The target is FAD assembly factor SdhE.

Target sequence: MADETELKRLYWHSRRGMLELDVLLVPFVQEVYPGLDAEDQARFRKLLECEDQDMFGWFMQRGEPEDADLRRMVRMILDRVQPD

Starting nanobody, numbered sequentially along the chain and not by an antibody scheme: QVQLVESGGGLVQAGGSLRLSCAASGNLYDINIYGWYRQTPGSQRELVATILLRAGGSAGNTNYVDSVKGRFTISGDNAKNTVYLQMSSLKPEDTAVYYCNLLDYDPRRLTVYMYWGQGTQVTVSS

The predicted pose of the binder on its target:
């Protein structure tokens, strides 16, 4: 499991200052990330290195990333969005 | 439960204007991200514009796709839980079904709830 210091760092990085992203990224790092396996944790850290405009396109415009690791993470994050 | 009701669609001549409304009924949390999307047959649903509305009256950020910048304006009325899309200088390529989308964020459960309206047809004739 990730230690408390790593989780605080990831929480800080998940806060992009753009609420459209924050409402998706912050809950994921708090509720899902600690239970992910090492490969998926690495994929999430890779996602956080992307630019805000790319993530906005993936989350809001539903354009999928070309990179398979990023695509997996975007789908996992969007899967937590509750249906109607 | 939240429901979204769109209105304001119709038939209009090229160069004309329409104003779409999306009214949210039910209890919302404090952070709401509304989006207008549009779809033509055989194509994926396309984002048009977003607006962030927050309880307490703070006007939030808006975002537009390039194809509508300068022609469409998204706005919101927090007191009525309603957002609007003012469409001006309409072109035949704006013809589509327009859908309202809402992301309603529950900070206690760390959960986003997504709602779609049923859509309203906009037809722009040449």
């Amino acid at each position: 499991m990730a230690d408390e210091t790593e989780l605080k760092r990831l929480y800080w990085h998940s806060r992009r200052g753009m609420l459209e992203l924050d409402v998706l990224l912050v809950p994921f790092v708090q509720e899902v990330y600690p239970g992910l396996d090492a490969e998926d944790q690495a994929r999430f850290r890779k996602l956080l290195e992307c630019e805000d405009q790319d993530m906005f396109g993936w989350f809001m415009q539903r354009g999928e990333p070309e990179d398979a690791d990023l695509r997996r993470m975007v789908r996992m994050i969007l899967d937590r969005v509750q249906p109607d | 439960q939240v429901q979204l009701v769109e209105s304001g669609g119709g038939l209009v001549q090229a160069g004309g204007s329409l104003r779409l409304s999306c009214a949210a009924s039910g209890n919302l949390y404090d952070i709401n991200i509304y989006g207008w999307y549009r779809q033509t047959p055989g194509s994926q649903r396309e984002l048009v514009a977003t607006i962030l509305l927050r309880a307490g009256g703070s006007a939030g950020n808006t975002n537009y796709v390039d194809s509508v910048k300068g022609r469409f304006t998204i706005s919101g009325d927090n007191a009525k839980n309603t957002v609007y899309l003012q469409m001006s200088s309409l072109k035949p390529e704006d013809t589509a079904v327009y859908y309202c989308n809402l992301l309603d964020y529950d900070p206690r459960r760390l959960t986003v709830y997504m709602y779609w309206g049923q859509g309203t047809q906009v037809t722009v004739s040449s």

Every structure and every change in binding described here comes from computation, not from measurement.

The first mutant, T50V with V112Y, scores far below the starting design. Originally, binder Thr50 in CDR2 grazes target Glu20 and Phe56, while Val112 in CDR3 rests against target Val23 and Leu24 and pairs its backbone with target Gln82. The mutant yields no reliable pose. A tyrosine may be too large for the valine's space, but the substitutions cannot be separated.

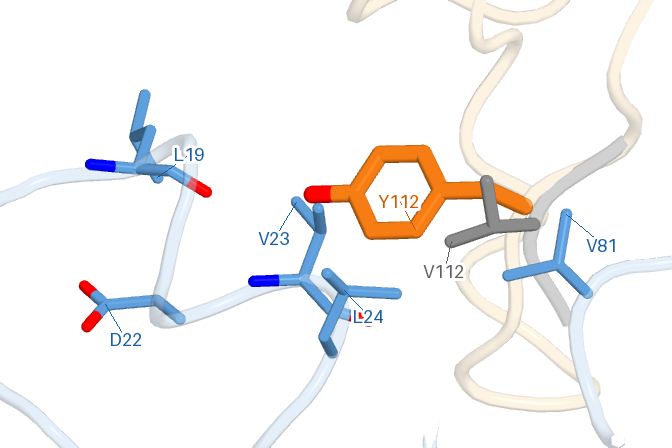
V112Y laid onto the earlier pose near target Val23, Leu24 and Val81, with the old side chain gray, the new one orange and target residues blue. Only one of the repeated predictions is pictured each time, with dashes for its possible hydrogen bonds; some don't hold up in repeat predictions, and the text doesn't count them.

I31V with Y105N is predicted to bind more weakly than the incumbent, still the starting design. In CDR1, position 31 only brushes the target with either side chain. In CDR3, Tyr105 covers target Val23 and Pro27, whereas the small, polar asparagine reaches only Val23. Losing that cover is a plausible cost, though framework Leu47 also leaves target Met60 and Gln61 for Arg62.

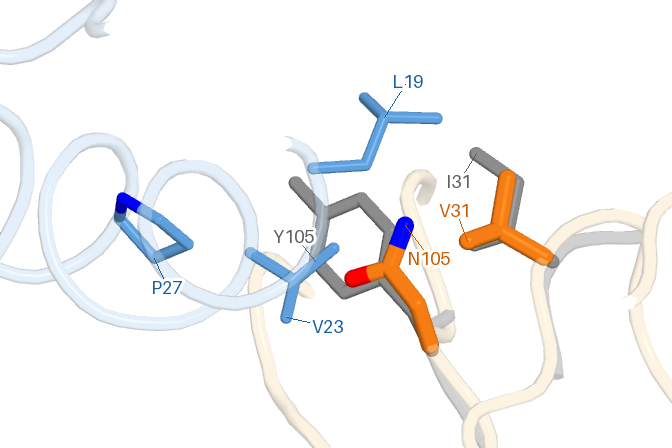
Y105N and I31V with target Leu19, Val23 and Pro27.

I33S with R54W leaves computed binding about level. CDR1 Ile33 lies against target Glu20, and serine hydrogen-bonds to it instead. CDR2 Arg54 leans on target Leu19, but tryptophan finds no lasting contact. The pose moves, and framework Tyr37 loses its hydrogen bond to the target Met60 backbone. Gains and losses may cancel, and neither substitution is kept.

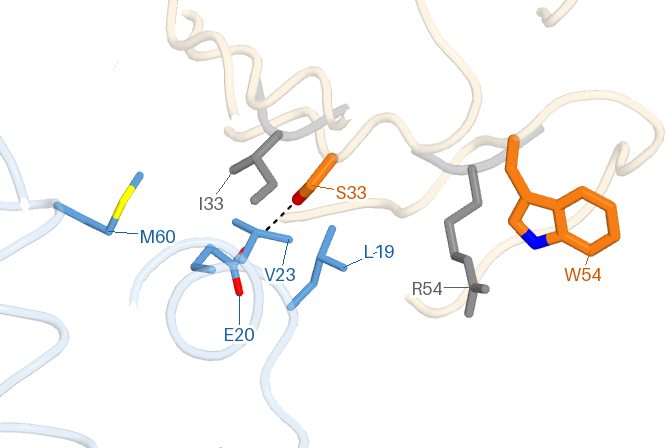
I33S and R54W with target Leu19, Glu20, Val23 and Met60.

With Y105Q alone, computed binding goes down sharply. Glutamine retains target Val23 but gives up Pro27. The binder shifts, losing the bond from its Tyr37 to target Met60 and bringing its Arg45 near the like-charged target Arg62. This isolates position 105 and suggests that a broad ring across Val23 and Pro27 helps hold the pose.

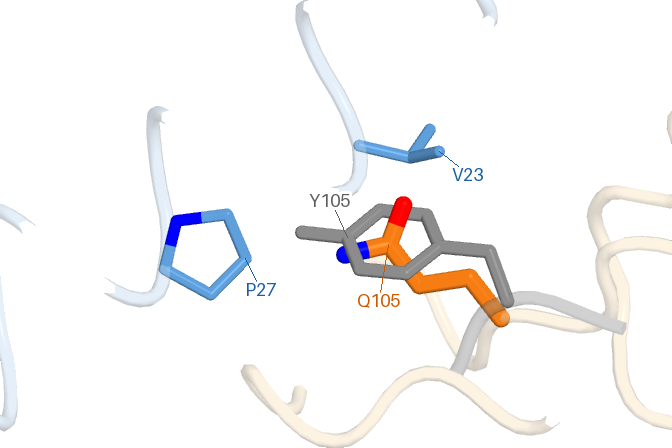
Y105Q beside target Val23 and Pro27.

L103M scores above the incumbent and replaces it. This CDR3 position packs against target Met60 both before and after, and binder Arg54 loses its contact with target Leu19. Flexible, unbranched methionine may settle better on this nonpolar surface, but the contacts themselves do not explain the gain.

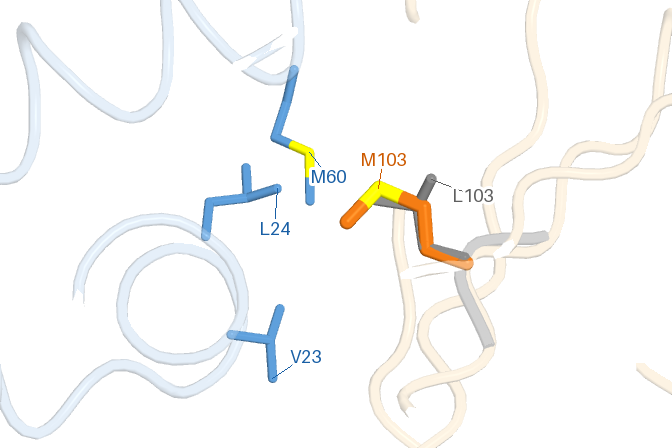
L103M among target Val23, Leu24 and Met60.

Y105M with Y115K is far inferior by the score. Methionine at 105 keeps target Val23 and loses Pro27, as the amides did, which suggests that being nonpolar is not enough there. At the end of CDR3, Lys115 lies against target Asp84 as the tyrosine did, with no salt bridge. Binder Val112 also loses target Leu24.

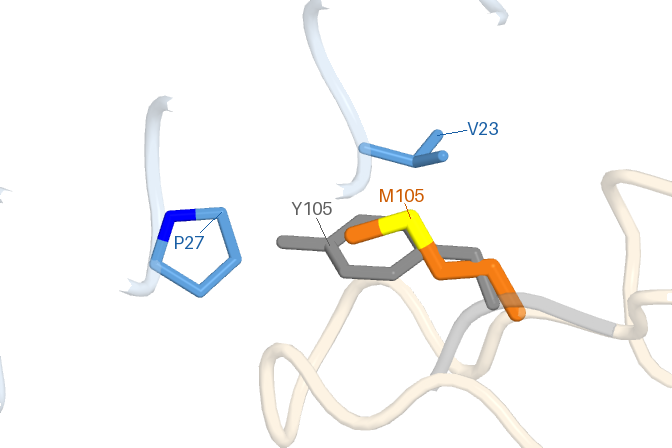
Y105M beside target Val23 and Pro27.

Computed binding goes down for L52R with L110I. In CDR2, Arg52 still meets target Leu19 but puts a charge beside a nonpolar side chain. In CDR3, Leu110 spans target Pro27, Gln30 and Glu31, and isoleucine drops Glu31. The pose shifts, costing the bond from binder Tyr37 to target Met60 and the packing of binder Asn63 on target Phe56. Either substitution could be responsible.

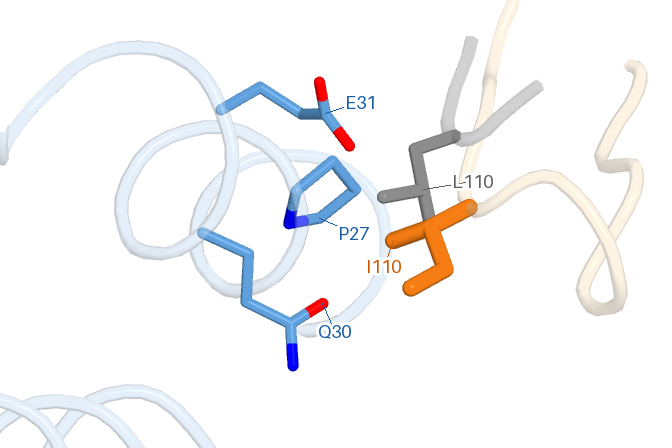
L110I with target Pro27, Gln30 and Glu31.

V112W with Y113K is predicted to bind far more weakly. In the incumbent, Val112 nestles among target Val23, Leu24 and Val81, and its CDR3 neighbor Tyr113 lies on target Gln82. No trustworthy pose emerges for the mutant. Both mutants with an aromatic residue at 112 have behaved this way, hinting at crowding, though each carries a second substitution.

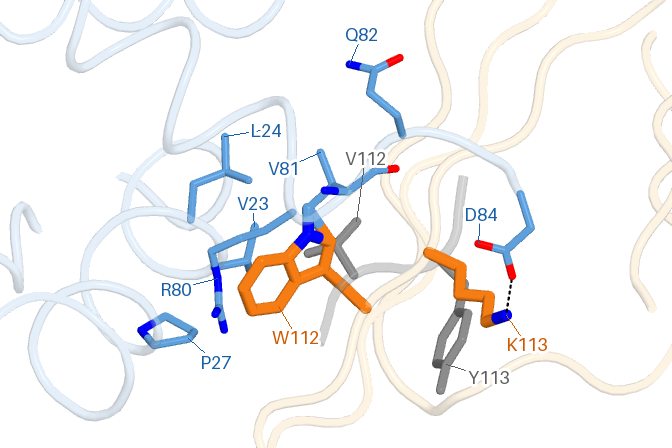
V112W and Y113K with target residues including Val23, Leu24, Val81 and Gln82.

L52P with A59G is superior by the score and becomes the incumbent, with Met103 retained. Pro52 keeps the contact with target Leu19, and Gly59, also in CDR2, skims Leu19 where alanine had no stable contact. Binder Thr50 now hydrogen-bonds to target Glu20, and binder Ile33 gains target Leu19 and Val23, although Val112 lets go of target Leu24. Rigid proline and flexible glycine may together seat the loop better, and the credit belongs to the pair.

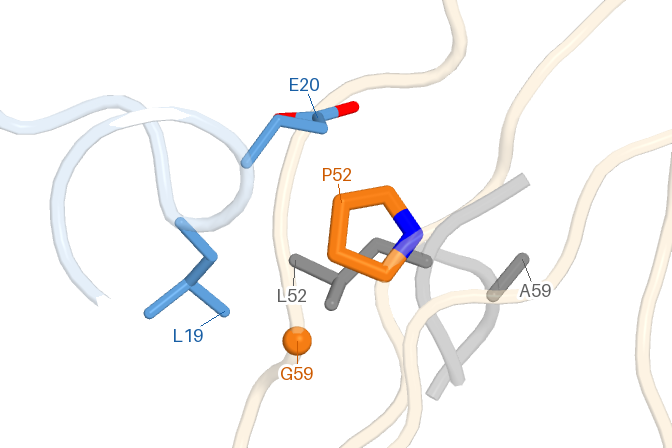
L52P and A59G near target Leu19 and Glu20.

Y115T scores about the same as the incumbent and is not kept. Tyr115 has no persistent target contact at this stage, whereas threonine hydrogen-bonds to target Asp84. That residue also gains backbone hydrogen bonds from binder Val2 and Met114, and packing from Tyr113. Bonds to a likely mobile chain end may be worth little more than the bonds to water they replace.

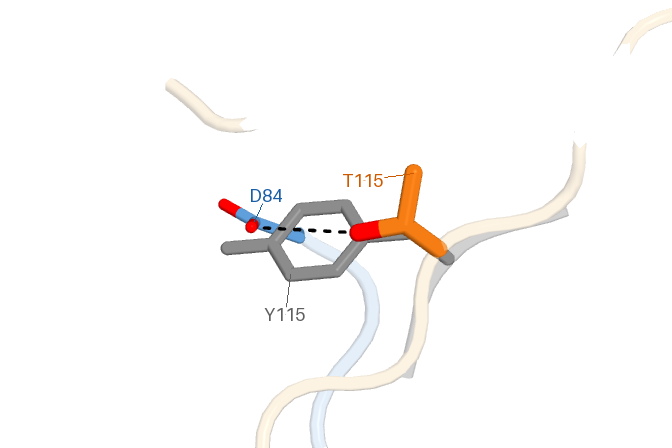
Y115T beside target Asp84.

G59F with V112L scores far below the incumbent. Phe59 loses glycine's light touch on target Leu19. Leu112 still meets target Val23 and Val81, but the backbone pairing with target Gln82 disappears, as do the hydrogen bonds from binder Leu110 and Thr111 to target Arg80. Even a modestly larger side chain at 112 may pry the backbones apart, though Phe59 could contribute.

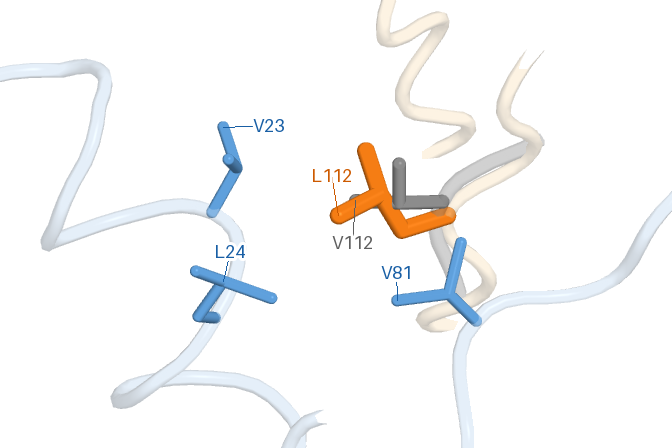
V112L among target Val23, Leu24 and Val81.

For G59E with L110R, computed binding hardly moves, and the incumbent stays. Glu59 does not engage the target steadily. Arg110 preserves leucine's packing on target Gln30 and Glu31 and its backbone bond to target Arg80, and adds a salt bridge to Glu31. The charges are complementary, but the benefit may be offset by desolvation or by the loss of Gly59.

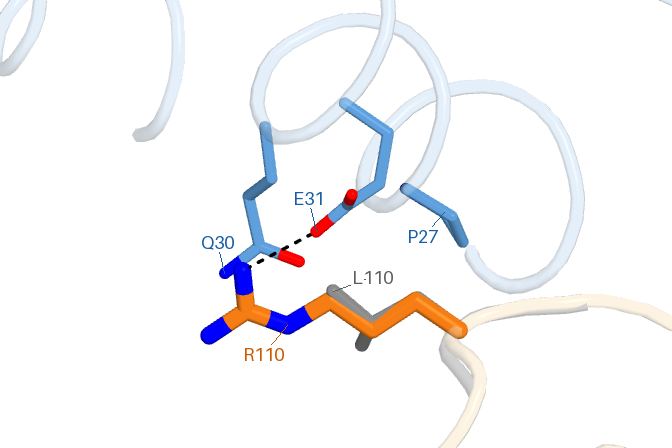
L110R with target Pro27, Gln30 and Glu31.

L110I with Y113L is likewise about equal by the score and is set aside. Ile110 moves onto target Val26 and Pro27, keeping Gln30 but leaving Glu31 and Arg80. Leu113 loses the tyrosine's contact with target Gln82. The backbone bond from binder Val112 to that glutamine also goes, while Val112 gains target Pro27 and binder Met103 gains target Val23. New packing apparently can compensate for lost hydrogen bonds here.

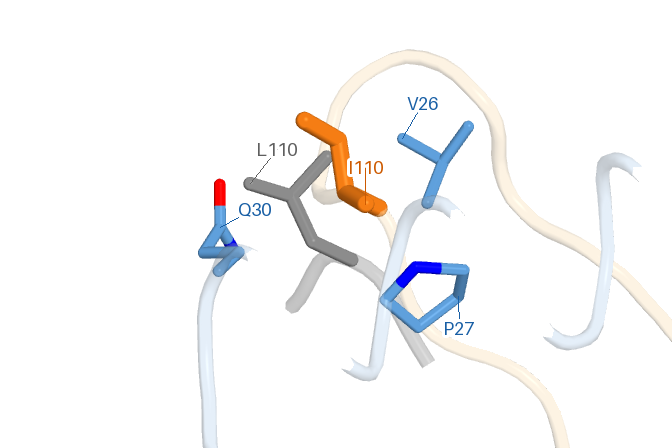
L110I with target Val26, Pro27 and Gln30, the old binder laid onto the new pose.

P107E with Y115T is predicted to bind more tightly, and both substitutions are carried forward. Thr115 again hydrogen-bonds to target Asp84, which also gains binder Val2 and Tyr113. Binder Ile31 picks up target Val23, while the bonds to target Arg80 are lost. CDR3 position 107 has no regular target contact as either proline or glutamate. Since Y115T alone was neutral on the same background, P107E appears to matter, alone or in combination. The contacts do not show how, though removing a proline could relax the loop.

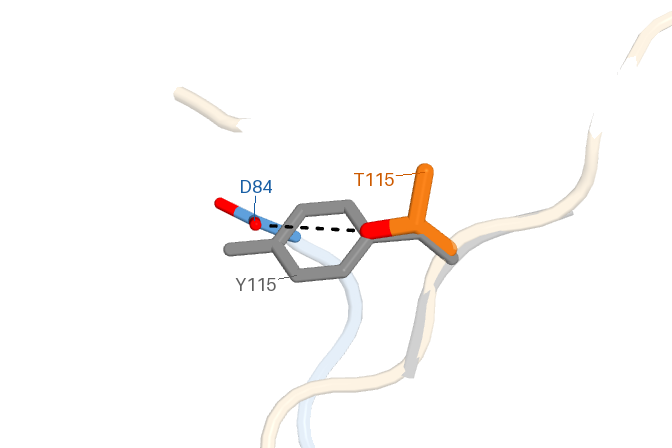
Y115T with target Asp84.

R54F with Y105L is inferior to this incumbent by the score. Phe54 packs against target Leu19, which arginine now only grazes. Leu105, however, holds target Val23 without Pro27, repeating the pattern at this position. Binder Ile31, Ile33 and Met103 also lose target Leu19, Glu20 and Leu24, respectively. Binder Leu110 moves onto target Pro27, but that seems not to make up for the missing ring.

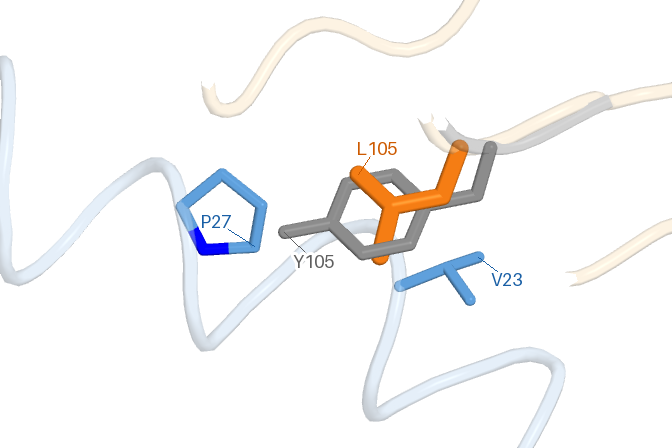
Y105L beside target Val23 and Pro27.

P52Y with Y105N lowers computed binding greatly. Pro52 contacts both target Leu19 and Glu20, whereas the bulkier tyrosine keeps only Leu19. Asn105 once more misses target Pro27. Further away, binder Val2 loses target Asp84 and Val112 loses target Val81. Both substitutions shed packing, so both may contribute.

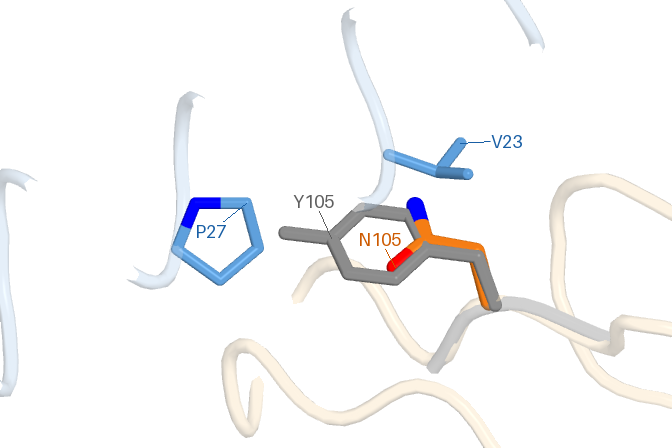
Y105N beside target Val23 and Pro27.

I33P scores far below the incumbent. Ile33 now spans target Leu19, Glu20 and Val23, and proline gives up Leu19. Binder Met103 and Val112 lose target Leu24 and Val81, and binder Asp104 approaches the like-charged target Asp84. Serine at 33 was tolerated in an earlier pair, so proline's constraint on the CDR1 backbone is a likelier cause than size alone.

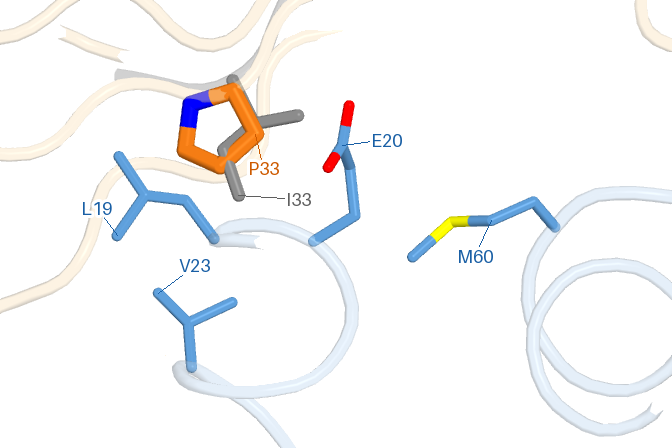
I33P with target Leu19, Glu20, Val23 and Met60.

M103E is predicted to bind much more weakly. Met103 sits against target Leu24 and Met60, and with glutamate there the complex has no dependable pose. Pushing a carboxylate into this nonpolar patch, near the acidic target Glu20, is probably costly. That fits the acceptance of both leucine and methionine here.

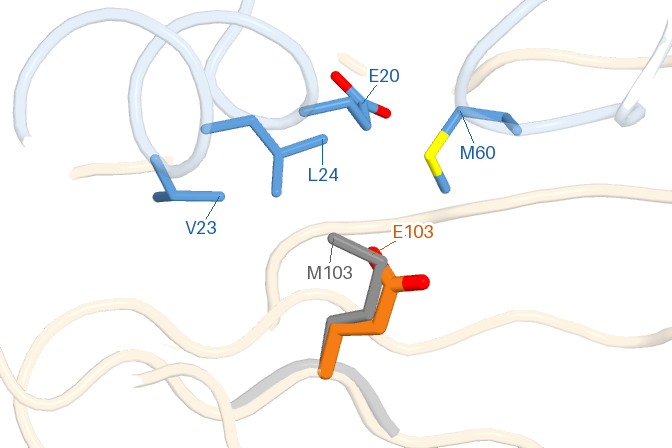
M103E laid onto the earlier pose among target Glu20, Val23, Leu24 and Met60.

With T50Y and P52M, computed binding falls steeply. Tyr50 trades threonine's hydrogen bond to target Glu20 for packing on target Leu19, and Met52 touches Leu19 but no longer Glu20. In the framework, Asn63 loses its own bond to that glutamate, and Leu47 leaves target Phe56 and Gln61. The larger side chains plausibly disrupt the polar partners gathered around target Glu20.

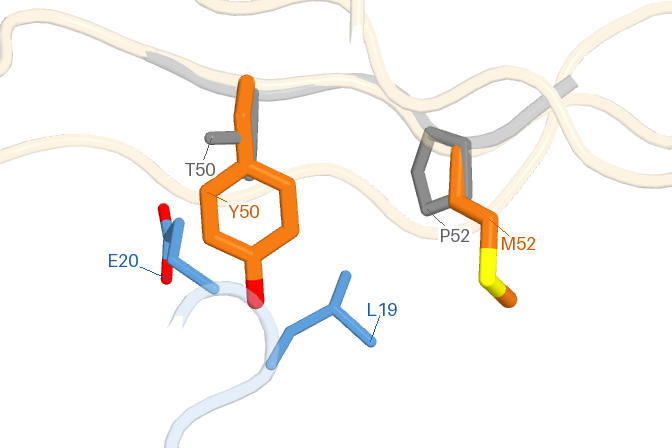
T50Y and P52M with target Leu19 and Glu20, the old binder laid onto the new pose.

The best design carries L52P, A59G, L103M, P107E and Y115T. It scores far above the start, and its interface is predicted with confidence.

Final sequence: QVQLVESGGGLVQAGGSLRLSCAASGNLYDINIYGWYRQTPGSQRELVATIPLRAGGSGGNTNYVDSVKGRFTISGDNAKNTVYLQMSSLKPEDTAVYYCNLMDYDERRLTVYMTWGQGTQVTVSS

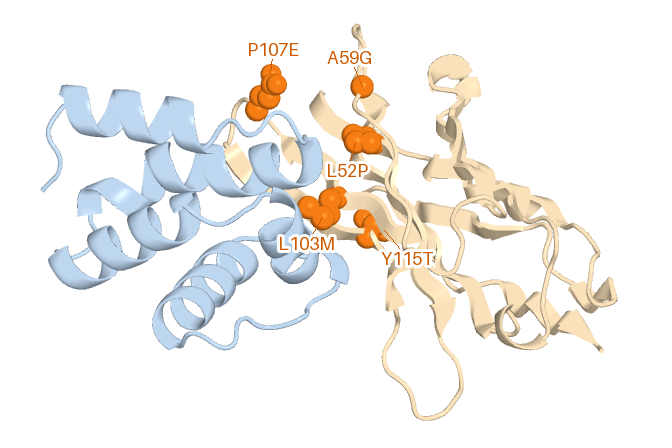
The final complex, with the target pale blue, the binder pale orange and side chains that differ from the start as orange spheres.

Against SdhE, the predictions favor well-fitted nonpolar side chains from CDR3. Binder position 103 prefers methionine to leucine against target Leu24 and Met60. Position 105 wants tyrosine across target Val23 and Pro27, since every replacement tried lost its proline contact and scored lower. Position 112 appears to need a compact valine against target Val23 and Val81, with the backbones of binder 112 and 114 pairing with the target's tail at Gln82 and Asp84.

Around target Leu19 and Glu20, the predictions favor isoleucine at binder 33, the Pro52 and Gly59 pair, and small polar partners for the glutamate at Thr50 and Asn63. Framework Tyr37 and Leu47 hold the patch formed by target Phe56, Met60 and Gln61. Binder 110 seems more permissive, and Thr115 helps in the company of Glu107 but not alone.

The predictions argue most directly against a negative charge at binder 103, proline at 33 and a polar amide at 105. On the evidence of paired substitutions, they also disfavor extra bulk at 50, 52 and 112. An added hydrogen bond or salt bridge is not by itself a reason to expect tighter binding.